# Side-chain changes in a nanobody against an ArsR family regulator

Our target was an ArsR family transcriptional regulator from Aurantimonas, possibly a single domain of it.

Target sequence: MSDNPDLRNLGLTPTRIFLMHRLNEGPEEDCVGLEMNEMTGRELHTADYLTGAKLAEVVPGWRMTFWYRLTPRGREMMQVLSALGL

Starting nanobody: QVQLQESGGGLVQAGGSLRLSCAASGRISIIFFMGWYRQAPGKEREFVATINLNGVTLYADSVKGRFTISRDNAKNTVYLQMNSLKPEDTAVYYCAALAILEGDDMDDKDYKAYWGQGTQVTVSS

In silico complex, binder last:
């Protein structure tokens, strides 16, 4: 039996979904994501939630910078969101 | 203004252990992450470990399995437990924090990186 969970039960508010879309830009093989300095404090707070939910990850960048990008689980969730029109 | 105060460095023989601490003080609204970097003589400063607000950790490959980072959010303090120390771990260890201050705008890029003054760790063979 397939499971169709409520997005609120997964912790995906509109703000969190919007950030997932920002992190999902570009081809999957590039895993580009966003550099920390491209994000507001509120976006960083949202991104840290996504890392705790294992939908995003933090990657060390050039020198002392950090990047946020979707995990494979996060990319799978984007497919679910797309199917729901989100 | 934010100040980061490291402690716990010192001299230890290879195979030994040390625990570093770093306390952040000041008019801080949120600390997004705290972490540790190190710089050996003649080398560039390198990433060691970080822990974010939700407890998610990241480690450099060279320290995985030997070092453990933890955070006490109530005390704005981060710890680095260093086990199985090797001579190549010898360096000045710097605490780092990315934080936003009281009065700063969460809807802007007002957060800043803050650094401690460093604590020396020396591992003898």
């Amino acid at each position: 039996m397939s499971d169709n969970p409520d997005l609120r039960n997964l912790g995906l508010t509109p703000t969190r979904i919007f950030l997932m879309h920002r992190l999902n830009e570009g081809p999957e093989e590039d895993c580009v994501g966003l550099e920390m300095n491209e994000m507001t404090g509120r976006e960083l707070h949202t991104a840290d939630y996504l890392t705790g939910a294992k939908l995003a990850e933090v990657v060390p960048g050039w020198r002392m910078t950090f990047w946020y990008r979707l995990t494979p689980r996060g990319r799978e969730m984007m497919q679910v969101l797309s199917a729901l029109g989100l | 203004q934010v100040q980061l105060q490291e402690s716990g460095g010192g001299l230890v023989q290879a195979g030994g252990s040390l625990r570093l601490s770093c306390a952040a003080s000041g008019r801080i609204s949120i600390i997004f992450f705290m972490g540790w970097y190190r710089q050996a003589p003649g080398k560039e400063r390198e990433f060691v470990a970080t822990i974010n607000l939700n407890g998610v950790t990241l480690y450099a490959d060279s320290v995985k399995g030997r070092f453990t980072i933890s955070r006490d959010n109530a005390k704005n303090t981060v710890y680095l437990q260093m086990n199985s120390l090797k001579p190549e771990d010898t360096a000045v260890y710097y605490c780092a924090a990315l934080a936003i201050l009281e009065g700063d705008d969460m809807d802007d890029k007002d957060y800043k990186a803050y650094w401690g003054q460093g604590t020396q760790v020396t591992v003898s063979s």

Every structure and outcome here was predicted by computer, and none was tested at the bench.

## p.Phe32Gln

We began in the binder's CDR1, where Phe32 lay against target Gly41, Leu44 and His45. With glutamine there, the binder was predicted to bind far less strongly. No reliable pose emerged, but a polar amide probably substituted poorly for a ring covering this helix.

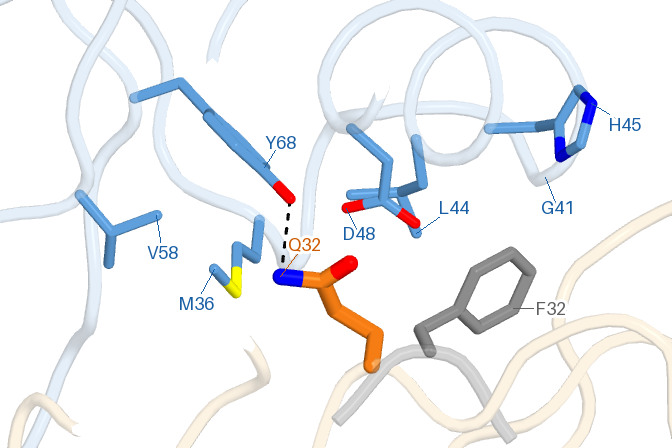
Binder p.Phe32Gln, old side chain gray and new orange, with target residues including Gly41, Leu44 and His45 in blue. In every panel, a dashed line is a polar contact in that particular model; the text goes by what most predictions agree on, which may be fewer bonds.

## p.Lys109Tyr

In CDR3, binder Lys109 touched target Asn37, Glu38 and Met39, hydrogen-bonding to the Asn37 backbone. With tyrosine, the binder was expected to bind much as before. The ring rested on target Glu38, Met39 and Thr40, perhaps offsetting the lost bond. Lysine stayed.

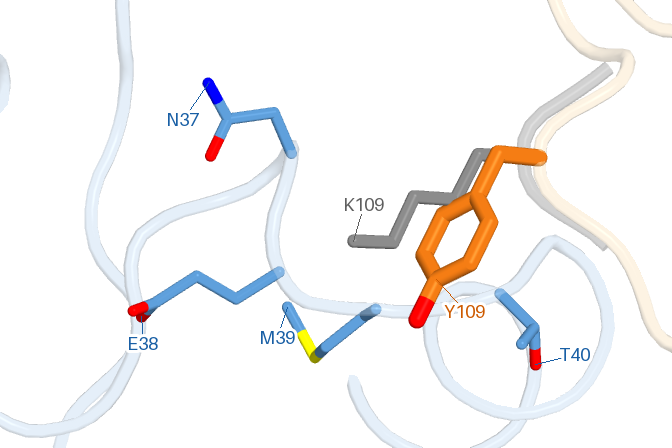
Binder p.Lys109Tyr with target Asn37 through Thr40.

## p.Leu58Thr

Binder Leu58, in CDR2, sat against target Val58 and Pro60. Introduced into the running best, threonine produced no appreciable shift in predicted binding. It only grazed those strand residues, suggesting that close packing there was dispensable. Leucine stayed.

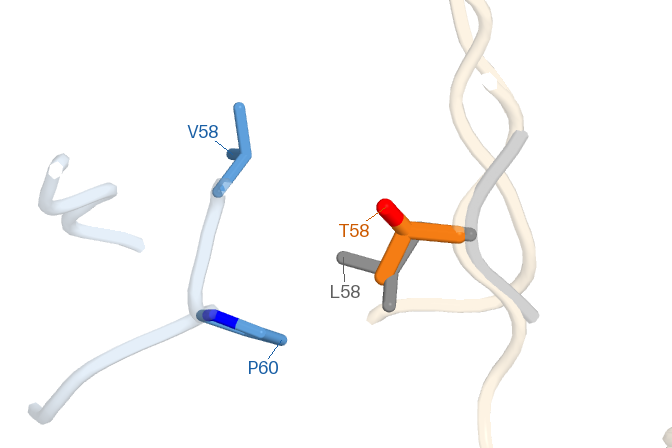
Binder p.Leu58Thr with target Val58 and Pro60.

## p.Phe33Ile and p.Val56Pro

Binder Phe33, in CDR1, contacted target Met36 and Phe66, while binder Val56, in CDR2, met target Thr51. As a result of changing them to isoleucine and proline, predicted affinity decreased, and the pair was dropped. The pose was uncertain, and this variant alone could not tell us which change was responsible.

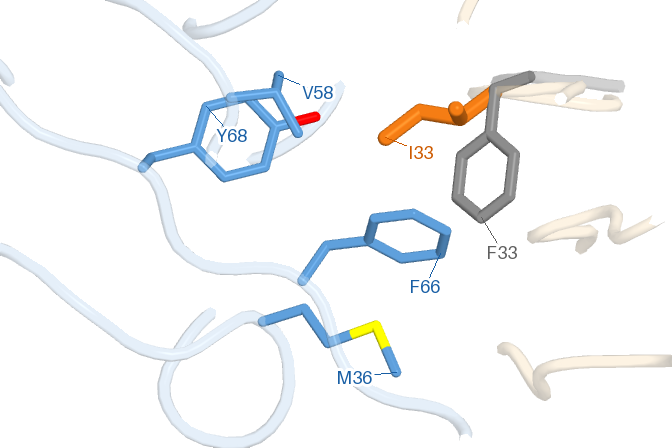
Binder p.Phe33Ile with target Met36, Val58, Phe66 and Tyr68.

## p.Leu53Arg and p.Met106His

Binder Leu53, in CDR2, brushed target His45 and Asp48. Binder Met106, in CDR3, lay against target Gly41 and Arg42, bonding backbone to backbone. When the binder took on arginine and histidine respectively, its modelled engagement was severely impaired. Without a dependable pose, contacts offered no explanation. Neither change was kept.

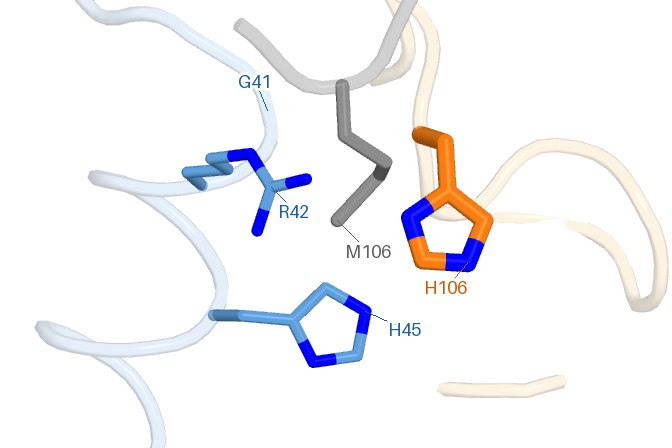
Binder p.Met106His with target Gly41, Arg42 and His45.

## p.Phe32Leu and p.Met106Tyr

Binder Phe32 and Met106 both touched the target helix around Gly41. Changed to leucine and tyrosine, they gave a binder predicted to bind less strongly, and it was set aside. Its placement was unreliable. Leucine may have covered less of the helix, but the bulky tyrosine could equally have been responsible.

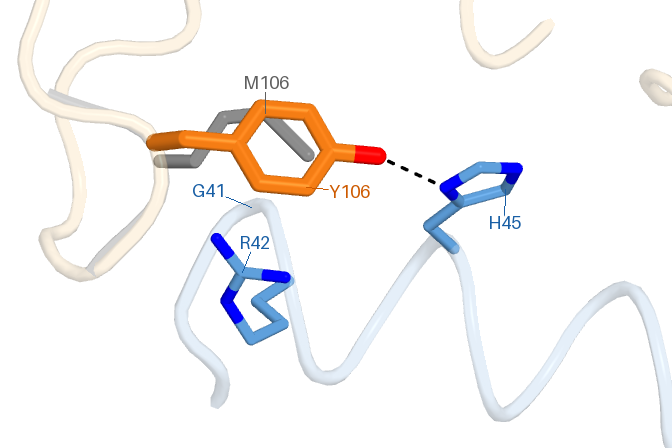
Binder p.Met106Tyr with target Gly41, Arg42 and His45.

## p.Leu98Val

Binder Leu98, in CDR3, leaned on target Met36. With valine, the binder was expected to bind about as before. The shorter hydrophobic side chain still reached Met36, which apparently sufficed. Binder Tyr111 gained packing against that methionine, while binder Asp107 lost packing against target Arg42. The starting design remained the running best.

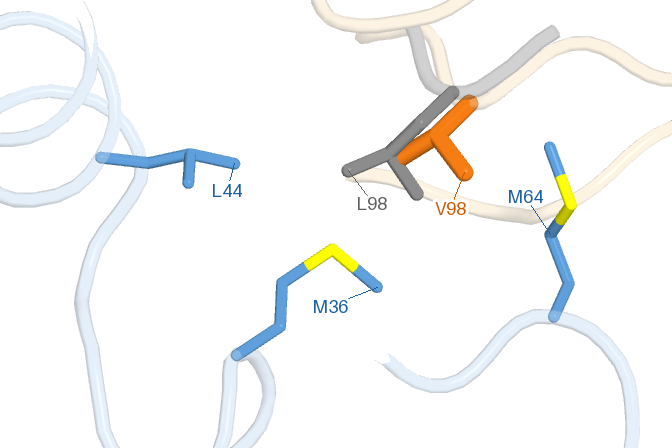
Binder p.Leu98Val with target Met36, Leu44 and Met64.

## p.Phe33Ile and p.Leu98Ile

Binder Phe33 and Leu98 shared target Met36, and the ring also met target Phe66. Introduced together, isoleucines at both positions produced a gain in predicted binding, giving us a new running best.

Binder Ile33 kept only Phe66, while Ile98 reached target Met36 and Met64. In the binder's framework, Tyr37 gained a hydrogen bond to the Met64 backbone and Trp115 met target Arg63, although Phe47 left Phe66. The binder may have settled more closely against this target loop.

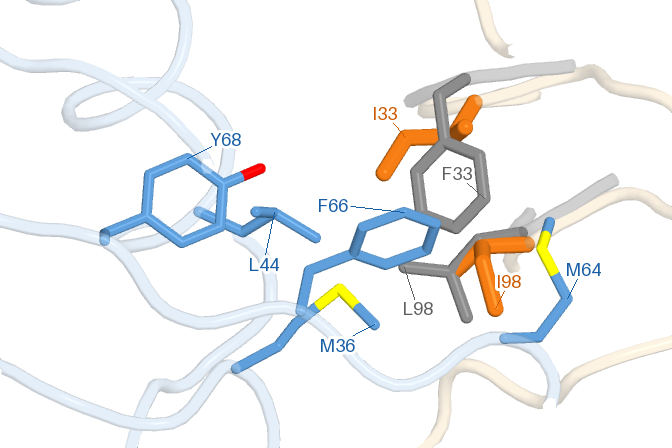
Binder p.Phe33Ile and p.Leu98Ile with target Met36, Met64 and Phe66.

## p.Asn52Asp

Binder Asn52, in CDR2, hydrogen-bonded to target Asp48 and Thr51. As a result of the change to aspartate, computed affinity decreased sharply. The Thr51 bond survived, but a negative charge now faced Asp48, and binder Tyr37 lost its bond to target Met64. Swapping a hydrogen-bond donor for a repelling charge was the likely cost. Asparagine stayed.

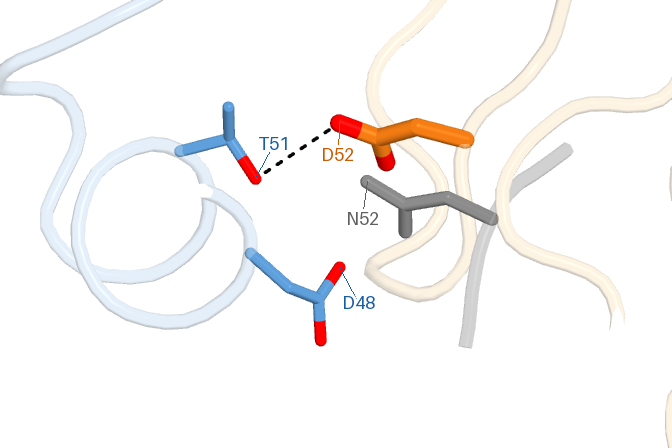
Binder p.Asn52Asp with target Asp48 and Thr51.

## p.Ile98Leu

Binder Ile98 touched target Met36 and Met64. When the binder took leucine back, its predicted engagement was enhanced, and this became the running best. Leu98 touched only Met36, while binder Ala113 picked up Met64, perhaps reflecting an easier fit.

Notice that only p.Phe33Ile now separated us from the start. It was therefore favorable by itself, which pointed to proline as the likely problem in its earlier pairing with p.Val56Pro.

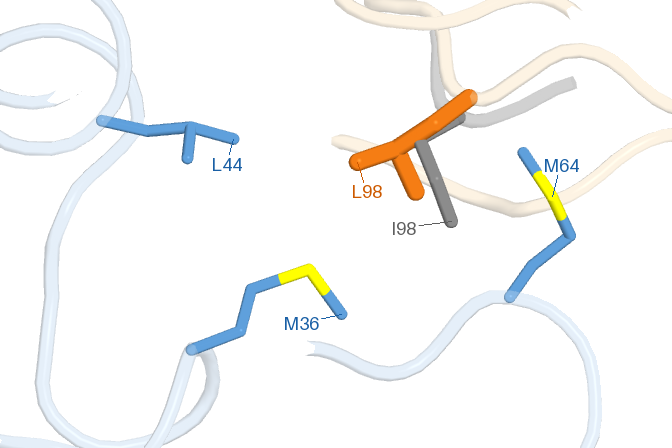
Binder p.Ile98Leu with target Met36, Leu44 and Met64.

## p.Asn54Ser

Binder Asn54, in CDR2, hydrogen-bonded to the backbone of target Asp48. With serine there, the binder was predicted to bind more strongly, and the change was carried forward. Serine made the same bond, so the contacts did not explain the gain. Possibly the smaller side chain sat more easily beside the helix.

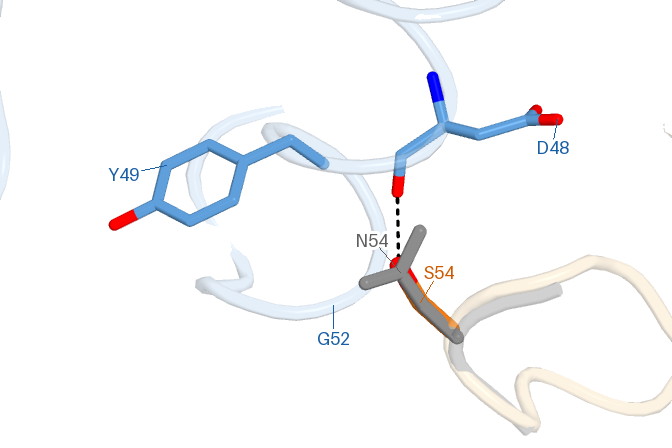
Binder p.Asn54Ser with target Asp48, Tyr49 and Gly52.

## p.Ala97His and p.Met106Glu

In CDR3, binder Ala97 skimmed target Met64, and binder Met106 held target Gly41 and Arg42. With histidine and glutamate respectively, the binder was expected to bind far less avidly, so neither was kept.

Yet Glu106 preserved the backbone bonds and added a hydrogen bond to target His45, while His97 still hardly reached Met64. Binder Leu58 lost target Phe66, but the contacts poorly explained so large a drop. Crowding by histidine or partial burial of glutamate may have contributed.

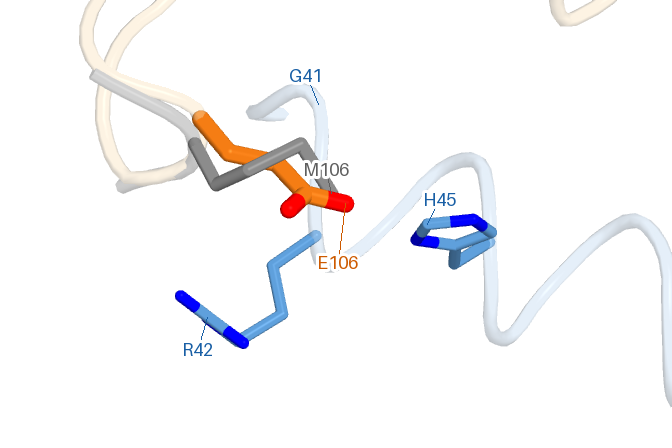
Binder p.Met106Glu with target Gly41, Arg42 and His45.

## p.Ile33Tyr and p.Ala97Met

Binder Ile33 now contacted target Met64 and Phe66, while binder Ala97 only brushed Met64. Introduced into the running best, tyrosine and methionine produced essentially no net change in modelled binding. Tyr33 kept Phe66 and hydrogen-bonded to target Tyr68, binder Leu98 also reached Phe66, and Met97 stayed marginal. Those gains may have balanced position 33's lost contact with Met64. The running best stood.

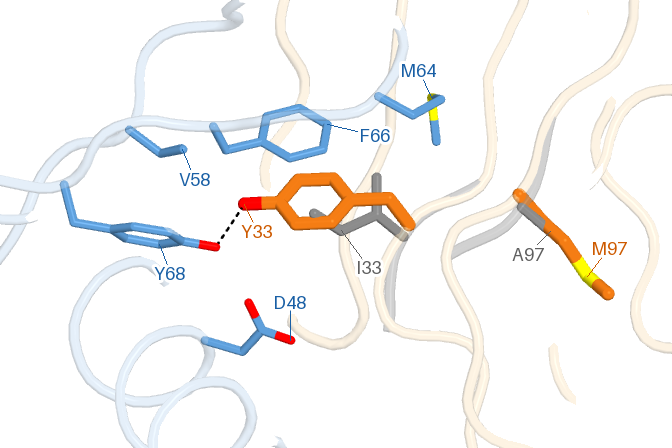
Binder p.Ile33Tyr and p.Ala97Met with target Met64, Phe66 and Tyr68.

## p.Phe32Asn

Binder Phe32 still covered target Gly41, Leu44 and His45. As a result of the change to asparagine, predicted affinity fell steeply, and phenylalanine stayed. As with glutamine, no trustworthy pose emerged, again suggesting that this patch preferred a broad nonpolar surface to an amide.

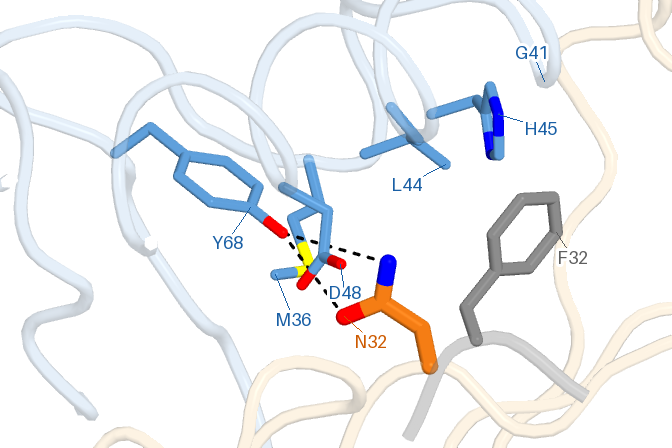
Binder p.Phe32Asn with target Gly41, Leu44 and His45.

## p.Tyr111Gly

Binder Tyr111, in CDR3, hydrogen-bonded to the backbones of target Met36 and Met39 and nestled against Met36, Thr40, Gly41 and Leu44. When the binder took on glycine, its computed engagement was impaired. Only glancing contacts remained there. Binder Leu53 and Ser54 gained backbone bonds to target Asp48, apparently too little to replace the ring and hydroxyl. Tyrosine stayed.

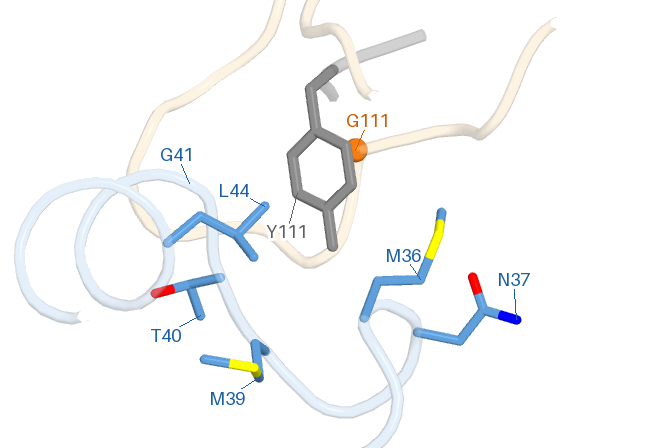
Binder p.Tyr111Gly with target Met36, Met39, Thr40, Gly41 and Leu44.

## p.Asn52Leu

Binder Asn52 bridged target Asp48 and Thr51. With leucine in its place, the binder was predicted to bind far less strongly. Leucine rested against target Thr51 and Val58, and neighboring CDR2 bonds to Asp48 rearranged. Similar size probably could not compensate for the missing amide, and the change was dropped.

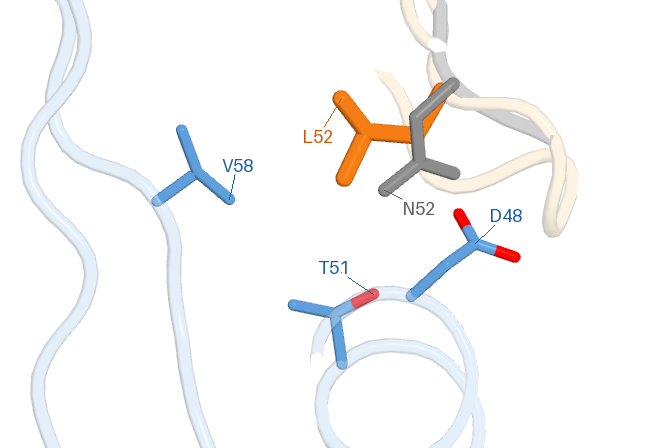
Binder p.Asn52Leu with target Asp48, Thr51 and Val58.

## p.Asn52Ile

Isoleucine then replaced the same binder asparagine between target Asp48 and Thr51. With it, the binder was expected to bind far less avidly. Ile52 touched Thr51 without hydrogen bonding, and binder Ser54 lost its bond to the Asp48 backbone. Hydrocarbon again seemed ill suited to this polar site, so asparagine stayed.

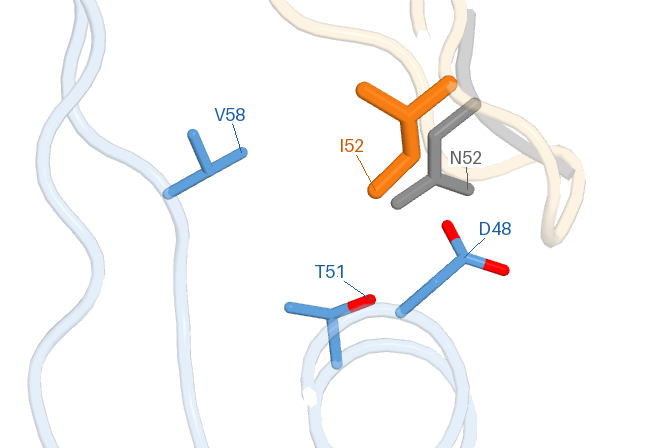
Binder p.Asn52Ile with target Asp48, Thr51 and Val58.

## p.Asn52Arg

What about a positive charge where binder Asn52 met target Asp48 and Thr51? Introduced into the running best, arginine produced a large loss in predicted binding and was not kept. It lay against target Val58, forming neither the original hydrogen bonds nor a salt bridge with Asp48. It was probably too long for this site.

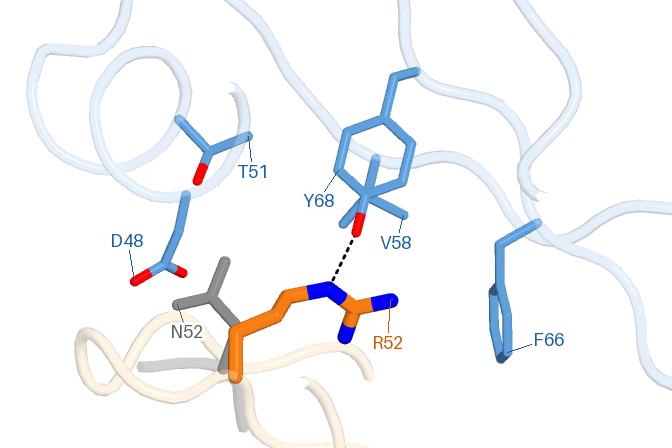
Binder p.Asn52Arg with target Asp48, Thr51 and Val58.

## p.Asp107Pro

Binder Asp107, in CDR3, formed a salt bridge with target Arg42. As a result of the change to proline, computed affinity decreased greatly, and aspartate stayed. The complex could not be placed with confidence. Proline removed the charge and may also have distorted the backbone bonds made by binder Met106 and Asp108.

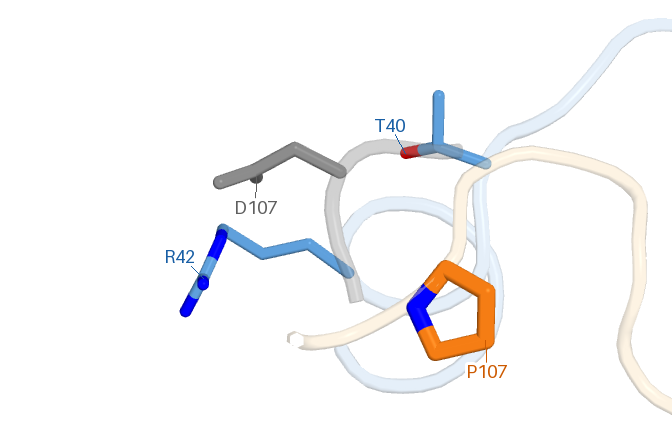
Binder p.Asp107Pro, laid onto the earlier design's pose, with target Thr40 and Arg42.

## p.Phe33Ile and p.Asn54Ser together

The overall best carried these two changes and was predicted to bind far better than the start, with a confidently modelled interface.

Final nanobody: QVQLQESGGGLVQAGGSLRLSCAASGRISIIFIMGWYRQAPGKEREFVATINLSGVTLYADSVKGRFTISRDNAKNTVYLQMNSLKPEDTAVYYCAALAILEGDDMDDKDYKAYWGQGTQVTVSS

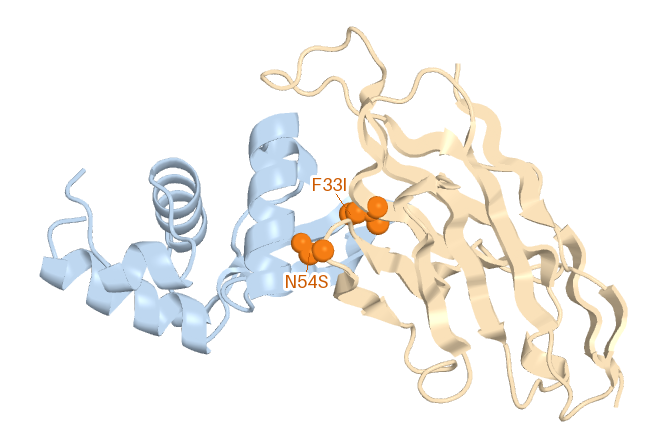
The whole final complex, target pale blue and binder pale orange, with binder Ile33 and Ser54 as orange spheres.

So what did this target want? Along its helical face, the predictions favored aromatic residues at binder positions 32 and 111, and a CDR3 backbone paired with target Gly41 and Arg42, with binder Asp107 supplying the salt bridge. Around target Asp48 and Thr51, they favored short, neutral hydrogen-bonding side chains: binder Asn52 and Ser54. Against target Met36, Met64 and Phe66, they favored the aliphatic binder residues Ile33 and Leu98, alongside framework Tyr37 and Trp115.

The predictions tolerated binder Thr58, Val98 and Tyr109 in the starting design. They argued against amides at binder position 32, glycine at 111, charged or aliphatic residues at 52, and proline at 107 and probably 56. They also counseled caution at binder Met106, although it was never changed alone.